Minibinder variants against an actinomycete MerR-type protein

The target was an HTH merR-type domain-containing protein from Actinomycetes. Its binding site was a largely helical surface combining an aromatic and aliphatic patch with several arginines. All structures and binding effects described here were predicted by computation, and none was measured in a laboratory.

Target sequence: MVAMTVTETMRVPARSAGRDPADPCATRAEVHPRPDGRDQYTISEVVALTGLTAHTLRWYERIGLMAHVDRSHTGQRQYSNRDLDWLKLVGKLRLTGMPVADMVRYAELVRQGDHTYAERRDLLEATRRDVLSRIAELRDTLAVLDHKINIYADAGRASERV

Starting minibinder, 84 residues: MSKKKRRRKEKKAQAYVEAMVELLGWNANLENMSREEREHYARAFMEAFIEGDDDFFDEDDDFDEDEFFEVFFELFEEYVRENR

A model of the two together, with the target as the first chain:
Amino acid sequence: MVAMTVTETMRVPARSAGRDPADPCATRAEVHPRPDGRDQYTISEVVALTGLTAHTLRWYERIGLMAHVDRSHTGQRQYSNRDLDWLKLVGKLRLTGMPVADMVRYAELVRQGDHTYAERRDLLEATRRDVLSRIAELRDTLAVLDHKINIYADAGRASERV
Amino acid sequence: MSKKKRRRKEKKAQAYVEAMVELLGWNANLENMSREEREHYARAFMEAFIEGDDDFFDEDDDFDEDEFFEVFFELFEEYVRENR
Repeated sequence: MVAMTVTETMRVPARSAGRDPADPCATRAEVHPRPDGRDQYTISEVVALTGLTAHTLRWYERIGLMAHVDRSHTGQRQYSNRDLDWLKLVGKLRLTGMPVADMVRYAELVRQGDHTYAERRDLLEATRRDVLSRIAELRDTLAVLDHKINIYADAGRASERV
Repeated sequence: MSKKKRRRKEKKAQAYVEAMVELLGWNANLENMSREEREHYARAFMEAFIEGDDDFFDEDDDFDEDEFFEVFFELFEEYVRENR
């Protein structure tokens, strides 16, 4: 009788022993609508799940931001859970302000294998600096808002007194 | 080509520029790209749209995909220049 169960296949040894810490998706703990091994999504399903348009998804593939989306026997795109994880990372990179050419280069470097880690790091470090600059700008704006809010709270209390 | 068909082509081309600007305009260093690089991304964008639009080119139209791209890309390049 086979002793393996679903819970045993989920135990940590496979995760810690087989996990590539440089995997761009390694830091996410995401629950997908479909389990691995049965994860086939049409482009319309991905649109519904991600909020991206169908032409954006096709464009991502054409420019190399998404490499090689599988096709069904009828030629229709079939996305996987890994593709969904990749799209979520792409969405975060877009929010950082990373230029599209840099995102495409990053995708190319990931596909090339582990000899590209240094260049991947350099791209992300440049983006990190830009994000920190924008956080500093937002922090300054927040200080202005806090000051205005405090002024109006004080004025409101003065009106209520006396 | 009739004025009606020309206006439809221009309207489609302008819609493509607006969609592409949304995708690239806040993330792109458009002025830092060469014209050839911008053309590469724009053509890939048009092809991604055409793939999803079975009736994009009417069989009665006098122009082909390359002629449409010329209109689309010139409008896109105008956007790039005007945002300098």

In the starting model, binder Leu23 and Leu24 of helix 1 and Tyr41, Phe45 and Ala48 of helix 2 gathered around target Trp59. Binder Glu47 and Glu51 paired with target arginines, while the loop after helix 1 lay against target Arg94 and Gly97. Each variant was made from, and compared with, the best design at that point, called the incumbent.

Ala48Phe, in helix 2, was predicted to bind far worse. The alanine had nestled against target Arg58 and Trp59, with a backbone hydrogen bond to Arg58. The variant could not be placed reliably on the target, which suggested that a phenyl ring did not fit where a methyl group had sat.

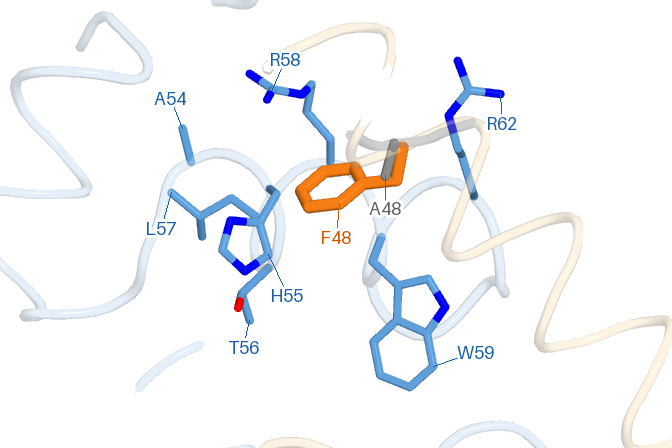
Ala48Phe overlaid on the incumbent's pose near target Arg58 and Trp59, with the old side chain gray, the new one orange and target residues blue. In every panel, a dashed line is a polar contact in that particular model; some don't hold up in repeat predictions, and the text doesn't count them.

Glu51Asp, further along helix 2, was inferior by the score. Glutamate had rested on target Arg58 and formed salt bridges with Arg62 and Arg77, whereas the variant's binding geometry was uncertain. Aspartate kept the charge but was one methylene shorter, so reach probably mattered here.

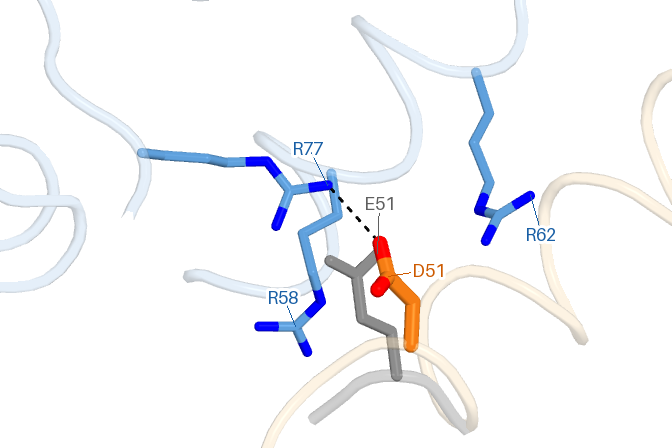
Glu51Asp with target Arg58, Arg62 and Arg77.

With Phe49Lys in helix 2, the design was predicted to bind better and became the incumbent. Lysine retained phenylalanine's contact with target His55 and added a backbone hydrogen bond to it, as did binder Phe45. Binder Trp26 also reached target Arg134, while binder Asn27 lost its hydrogen bond to target Met98. A side chain with a polar tip may have suited this spot better than a purely hydrophobic ring.

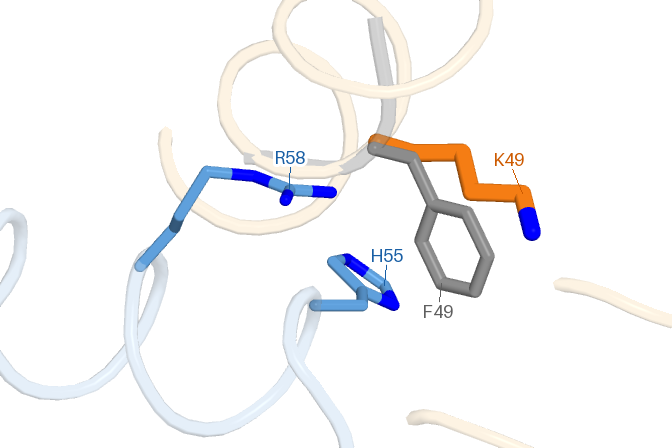
Phe49Lys beside target His55 and Arg58.

The helix 2 pair His40Glu and Ala44Val was far inferior by the score. His40 had grazed target Arg62 and Ile63, and glutamate made no lasting contact. Valine pressed against target Trp59, Arg62 and Ile63, which alanine had only brushed, but contacts elsewhere disappeared, including binder Leu24 with target Val100. The branched side chain may have displaced the binder, although the effects of the two substitutions could not be separated.

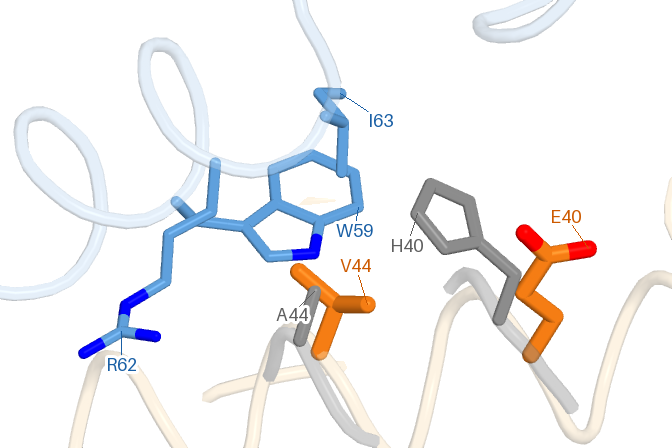
His40Glu and Ala44Val with target Trp59, Arg62 and Ile63.

Glu47Leu, also in helix 2, was predicted to bind worse. Leucine still lay against target Arg62 but could not form glutamate's salt bridge, and binder Asn27 switched hydrogen-bond partners along the target backbone. Removing a negative charge beside the arginine was a likely cost.

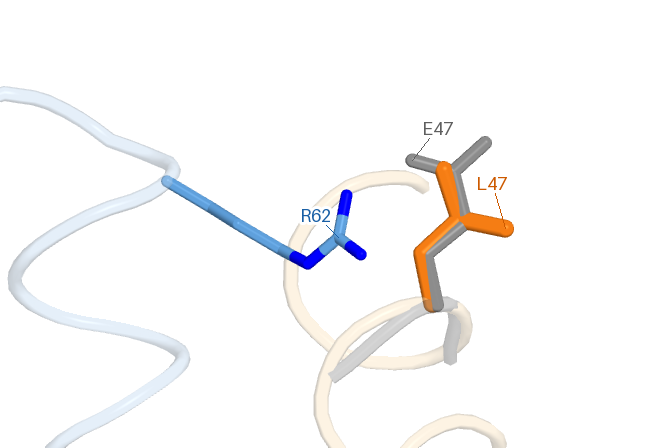
Glu47Leu next to target Arg62.

At the same position, Glu47Asp left predicted binding about the same, and the incumbent kept its glutamate. Aspartate, like leucine, touched target Arg62 without a salt bridge. The comparison suggested that an acidic group nearby was enough, even without direct pairing.

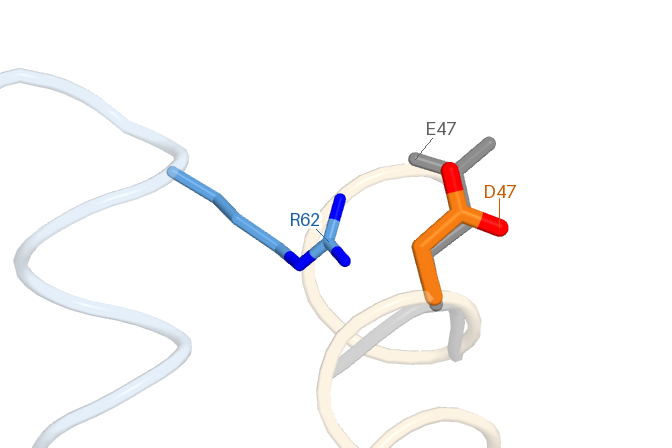
Glu47Asp next to target Arg62.

A variant combining Asn27Tyr in the loop with Gly52Trp in helix 2 was predicted to bind far worse. Asn27 had hydrogen-bonded to the backbone of target Gly97, and Gly52 had only skimmed target Arg58. No dependable arrangement of the complex emerged. Either large aromatic residue could have crowded the interface, but neither was tested alone.

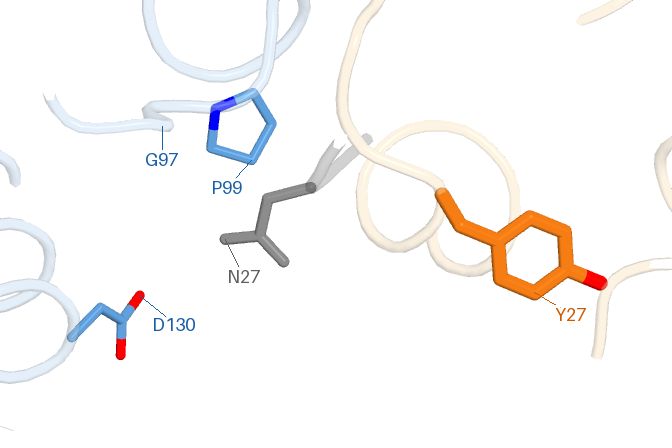
Asn27Tyr superposed on the incumbent's pose near target Gly97, Pro99 and Asp130.

Phe45Met, in helix 2, was roughly level by the score and was not carried forward. Phenylalanine had contacted target His55 and Trp59, with a backbone hydrogen bond to His55, while methionine kept only the Trp59 contact. A flexible hydrophobic side chain was apparently an adequate stand-in for the ring.

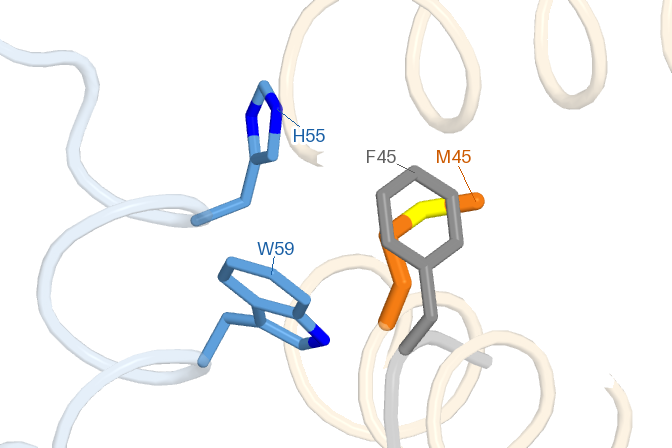
Phe45Met with target His55 and Trp59.

Together, Glu22Ser in helix 1 and Asn27Ser in the loop were inferior by the score. Position 22 lost its faint contact with target Arg94, and Ser27 only grazed the target from Gly97 to Val100, without asparagine's hydrogen bond. The backbone hydrogen bond between binder Leu23 and target Arg94 also went. Serine may have been too short to anchor the loop, though either substitution could have contributed.

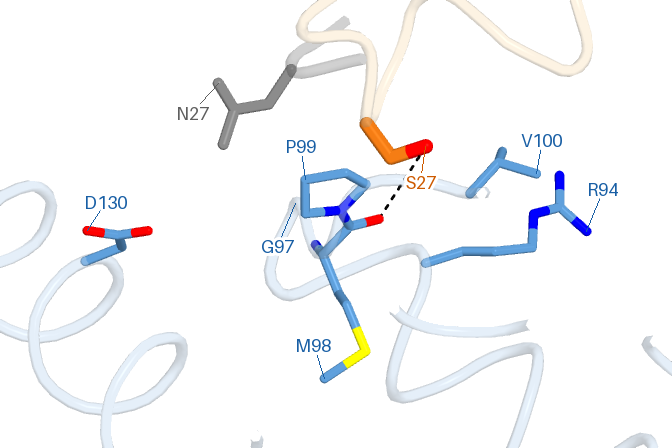
Asn27Ser with target Arg94 and the stretch from Gly97 to Val100.

With Tyr41Leu and Phe45Glu, both in helix 2, the binder was predicted to bind far worse. Tyr41 had spanned target Trp59, Ile63, Val100 and Ala101, and Phe45 had covered target His55 and Trp59. The variant had no well-defined position on the target. Shrinking one side chain and charging the other plausibly disrupted this hydrophobic cluster, but the share of each was unknown.

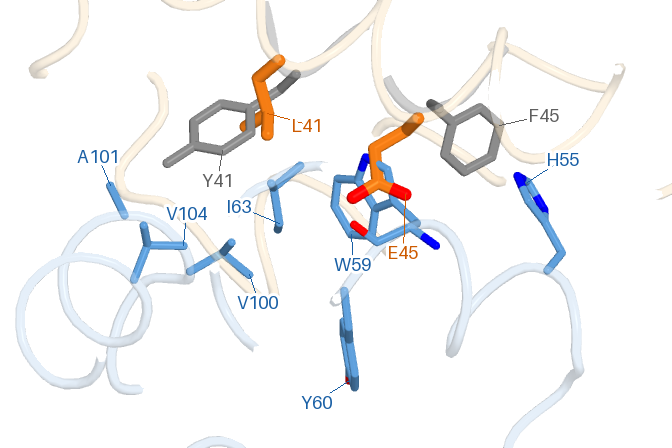
Tyr41Leu and Phe45Glu overlaid on the incumbent's pose near target His55, Trp59, Ile63, Val100 and Ala101.

Met20Leu, in helix 1, was superior by the score and joined Phe49Lys in the incumbent. Methionine had scarcely reached target Trp59, whereas leucine settled against it, although binder Phe45 lost its own Trp59 contact in that model. The branched, less flexible side chain probably fitted the indole ring more snugly.

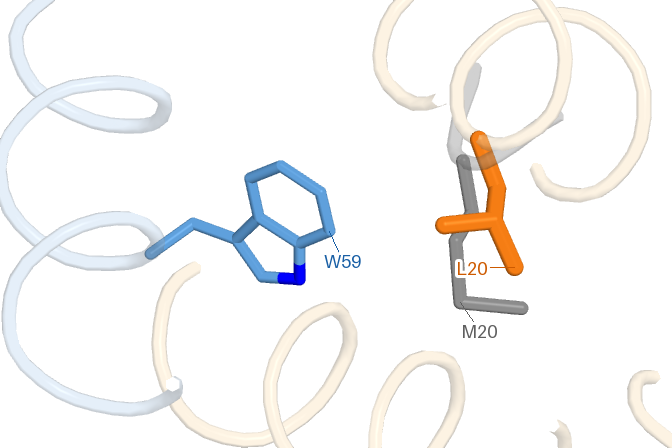
Met20Leu beside target Trp59.

The charge reversal Glu51Lys in helix 2 was predicted to bind far worse. Glutamate's contact with target Arg58 and its salt bridges to Arg62 and Arg77 gave way to a marginal touch on Arg62. Binder Asp53 paired with target Arg77 instead, evidently without making up the loss. Alongside Glu51Asp, this implied that the position needed both negative charge and length.

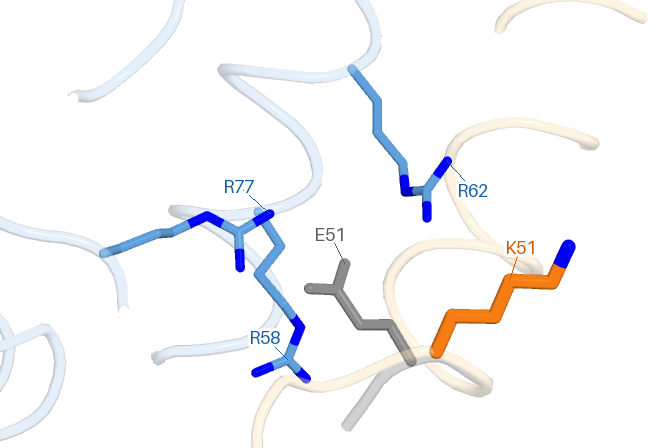
Glu51Lys with target Arg58, Arg62 and Arg77.

By the score, Ala48Lys in helix 2 was far inferior. Alanine had fitted closely against target Arg58 and Trp59, and with lysine no trustworthy placement was found. Bulk was the likely problem, as with phenylalanine, perhaps compounded by a positive charge among the target's arginines.

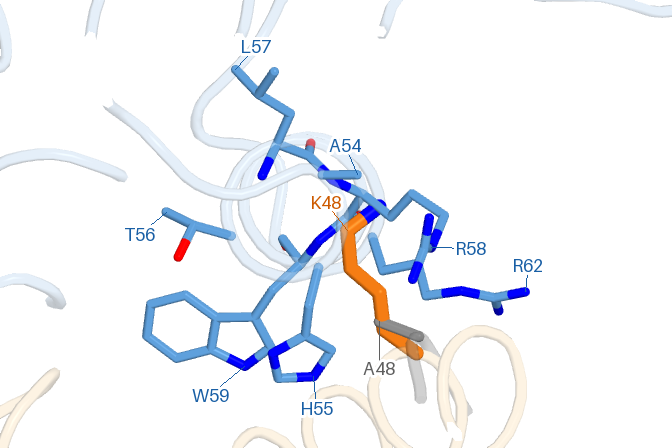
Ala48Lys superposed on the incumbent's pose near target Arg58, Trp59 and Arg62.

Lys49Tyr, in helix 2, made little difference to predicted binding, so lysine stayed. Both residues leaned on target His55, and in the variant binder Ala48 touched it too. Since tyrosine matched lysine, the earlier gain over phenylalanine seemed to reflect a polar end group more than a positive charge.

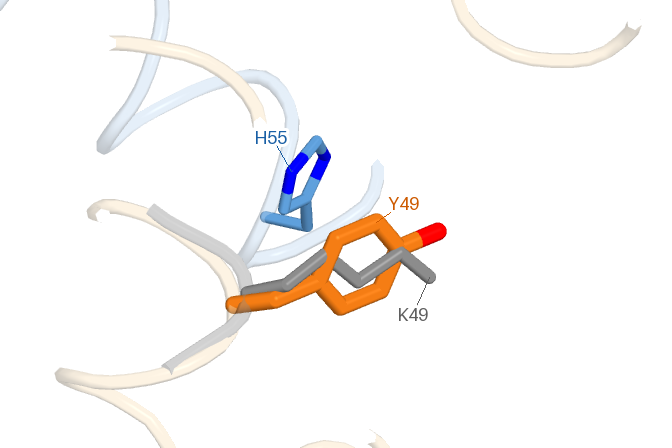
Lys49Tyr beside target His55.

Trp26Pro in the loop, combined with Glu74Arg in helix 3, was predicted to bind better, and both substitutions entered the incumbent. Proline gave up tryptophan's contacts with target Gly97 and Arg134, and binder Glu22 lost a backbone hydrogen bond to target Arg94. Position 74 had no persistent target contact before or after. The contacts therefore did not explain the gain. Proline might have stiffened the loop, but neither substitution could be credited alone.

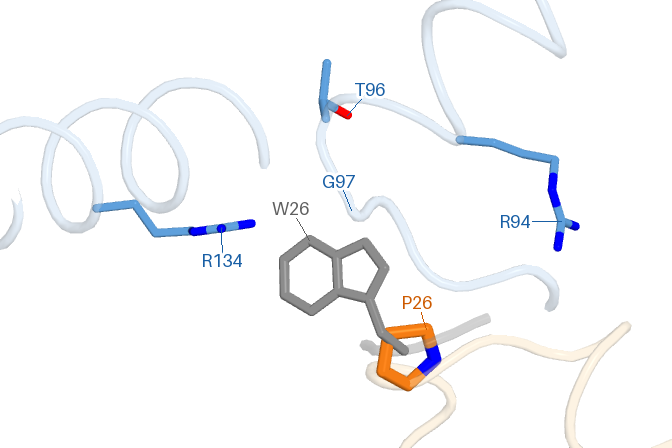
Trp26Pro with target Arg94, Thr96, Gly97 and Arg134.

The best design overall carried Met20Leu, Trp26Pro, Phe49Lys and Glu74Arg. It was predicted to bind far better than the start, and its interface was modelled with confidence.

Final sequence: MSKKKRRRKEKKAQAYVEALVELLGPNANLENMSREEREHYARAFMEAKIEGDDDFFDEDDDFDEDEFFEVFFRLFEEYVRENR

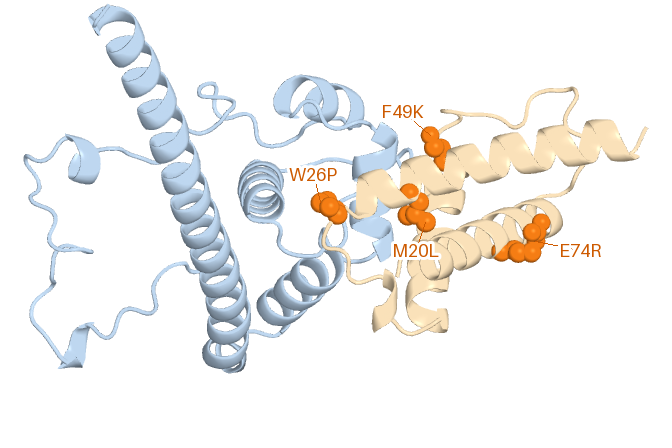
The whole final complex, with the target pale blue, the binder pale orange and the side chains that differ from the start as orange spheres.

Overall, the predictions favored a hydrophobic cluster around target Trp59, built from binder Leu20, Leu23, Leu24, Tyr41, Phe45 and Ala48. Leucine was preferred to methionine at binder position 20, methionine was tolerated at 45, and position 48 appeared to need a small side chain. Beside the cluster, they favored acidic residues facing the target's arginines: glutamate at 51, and either glutamate or aspartate at 47. Lysine or tyrosine suited position 49 against target His55, and the best design retained Asn27 against the backbone of target Gly97. Pro26 and Arg74 were favored as a pair.

The predictions argued against bulk at binder position 48, a shorter or positive side chain at 51, and leucine at 47. On the less direct evidence of paired substitutions, they also argued against replacing Asn27, enlarging Ala44 or Gly52, and trading the aromatic residues at 41 and 45 for smaller or charged ones.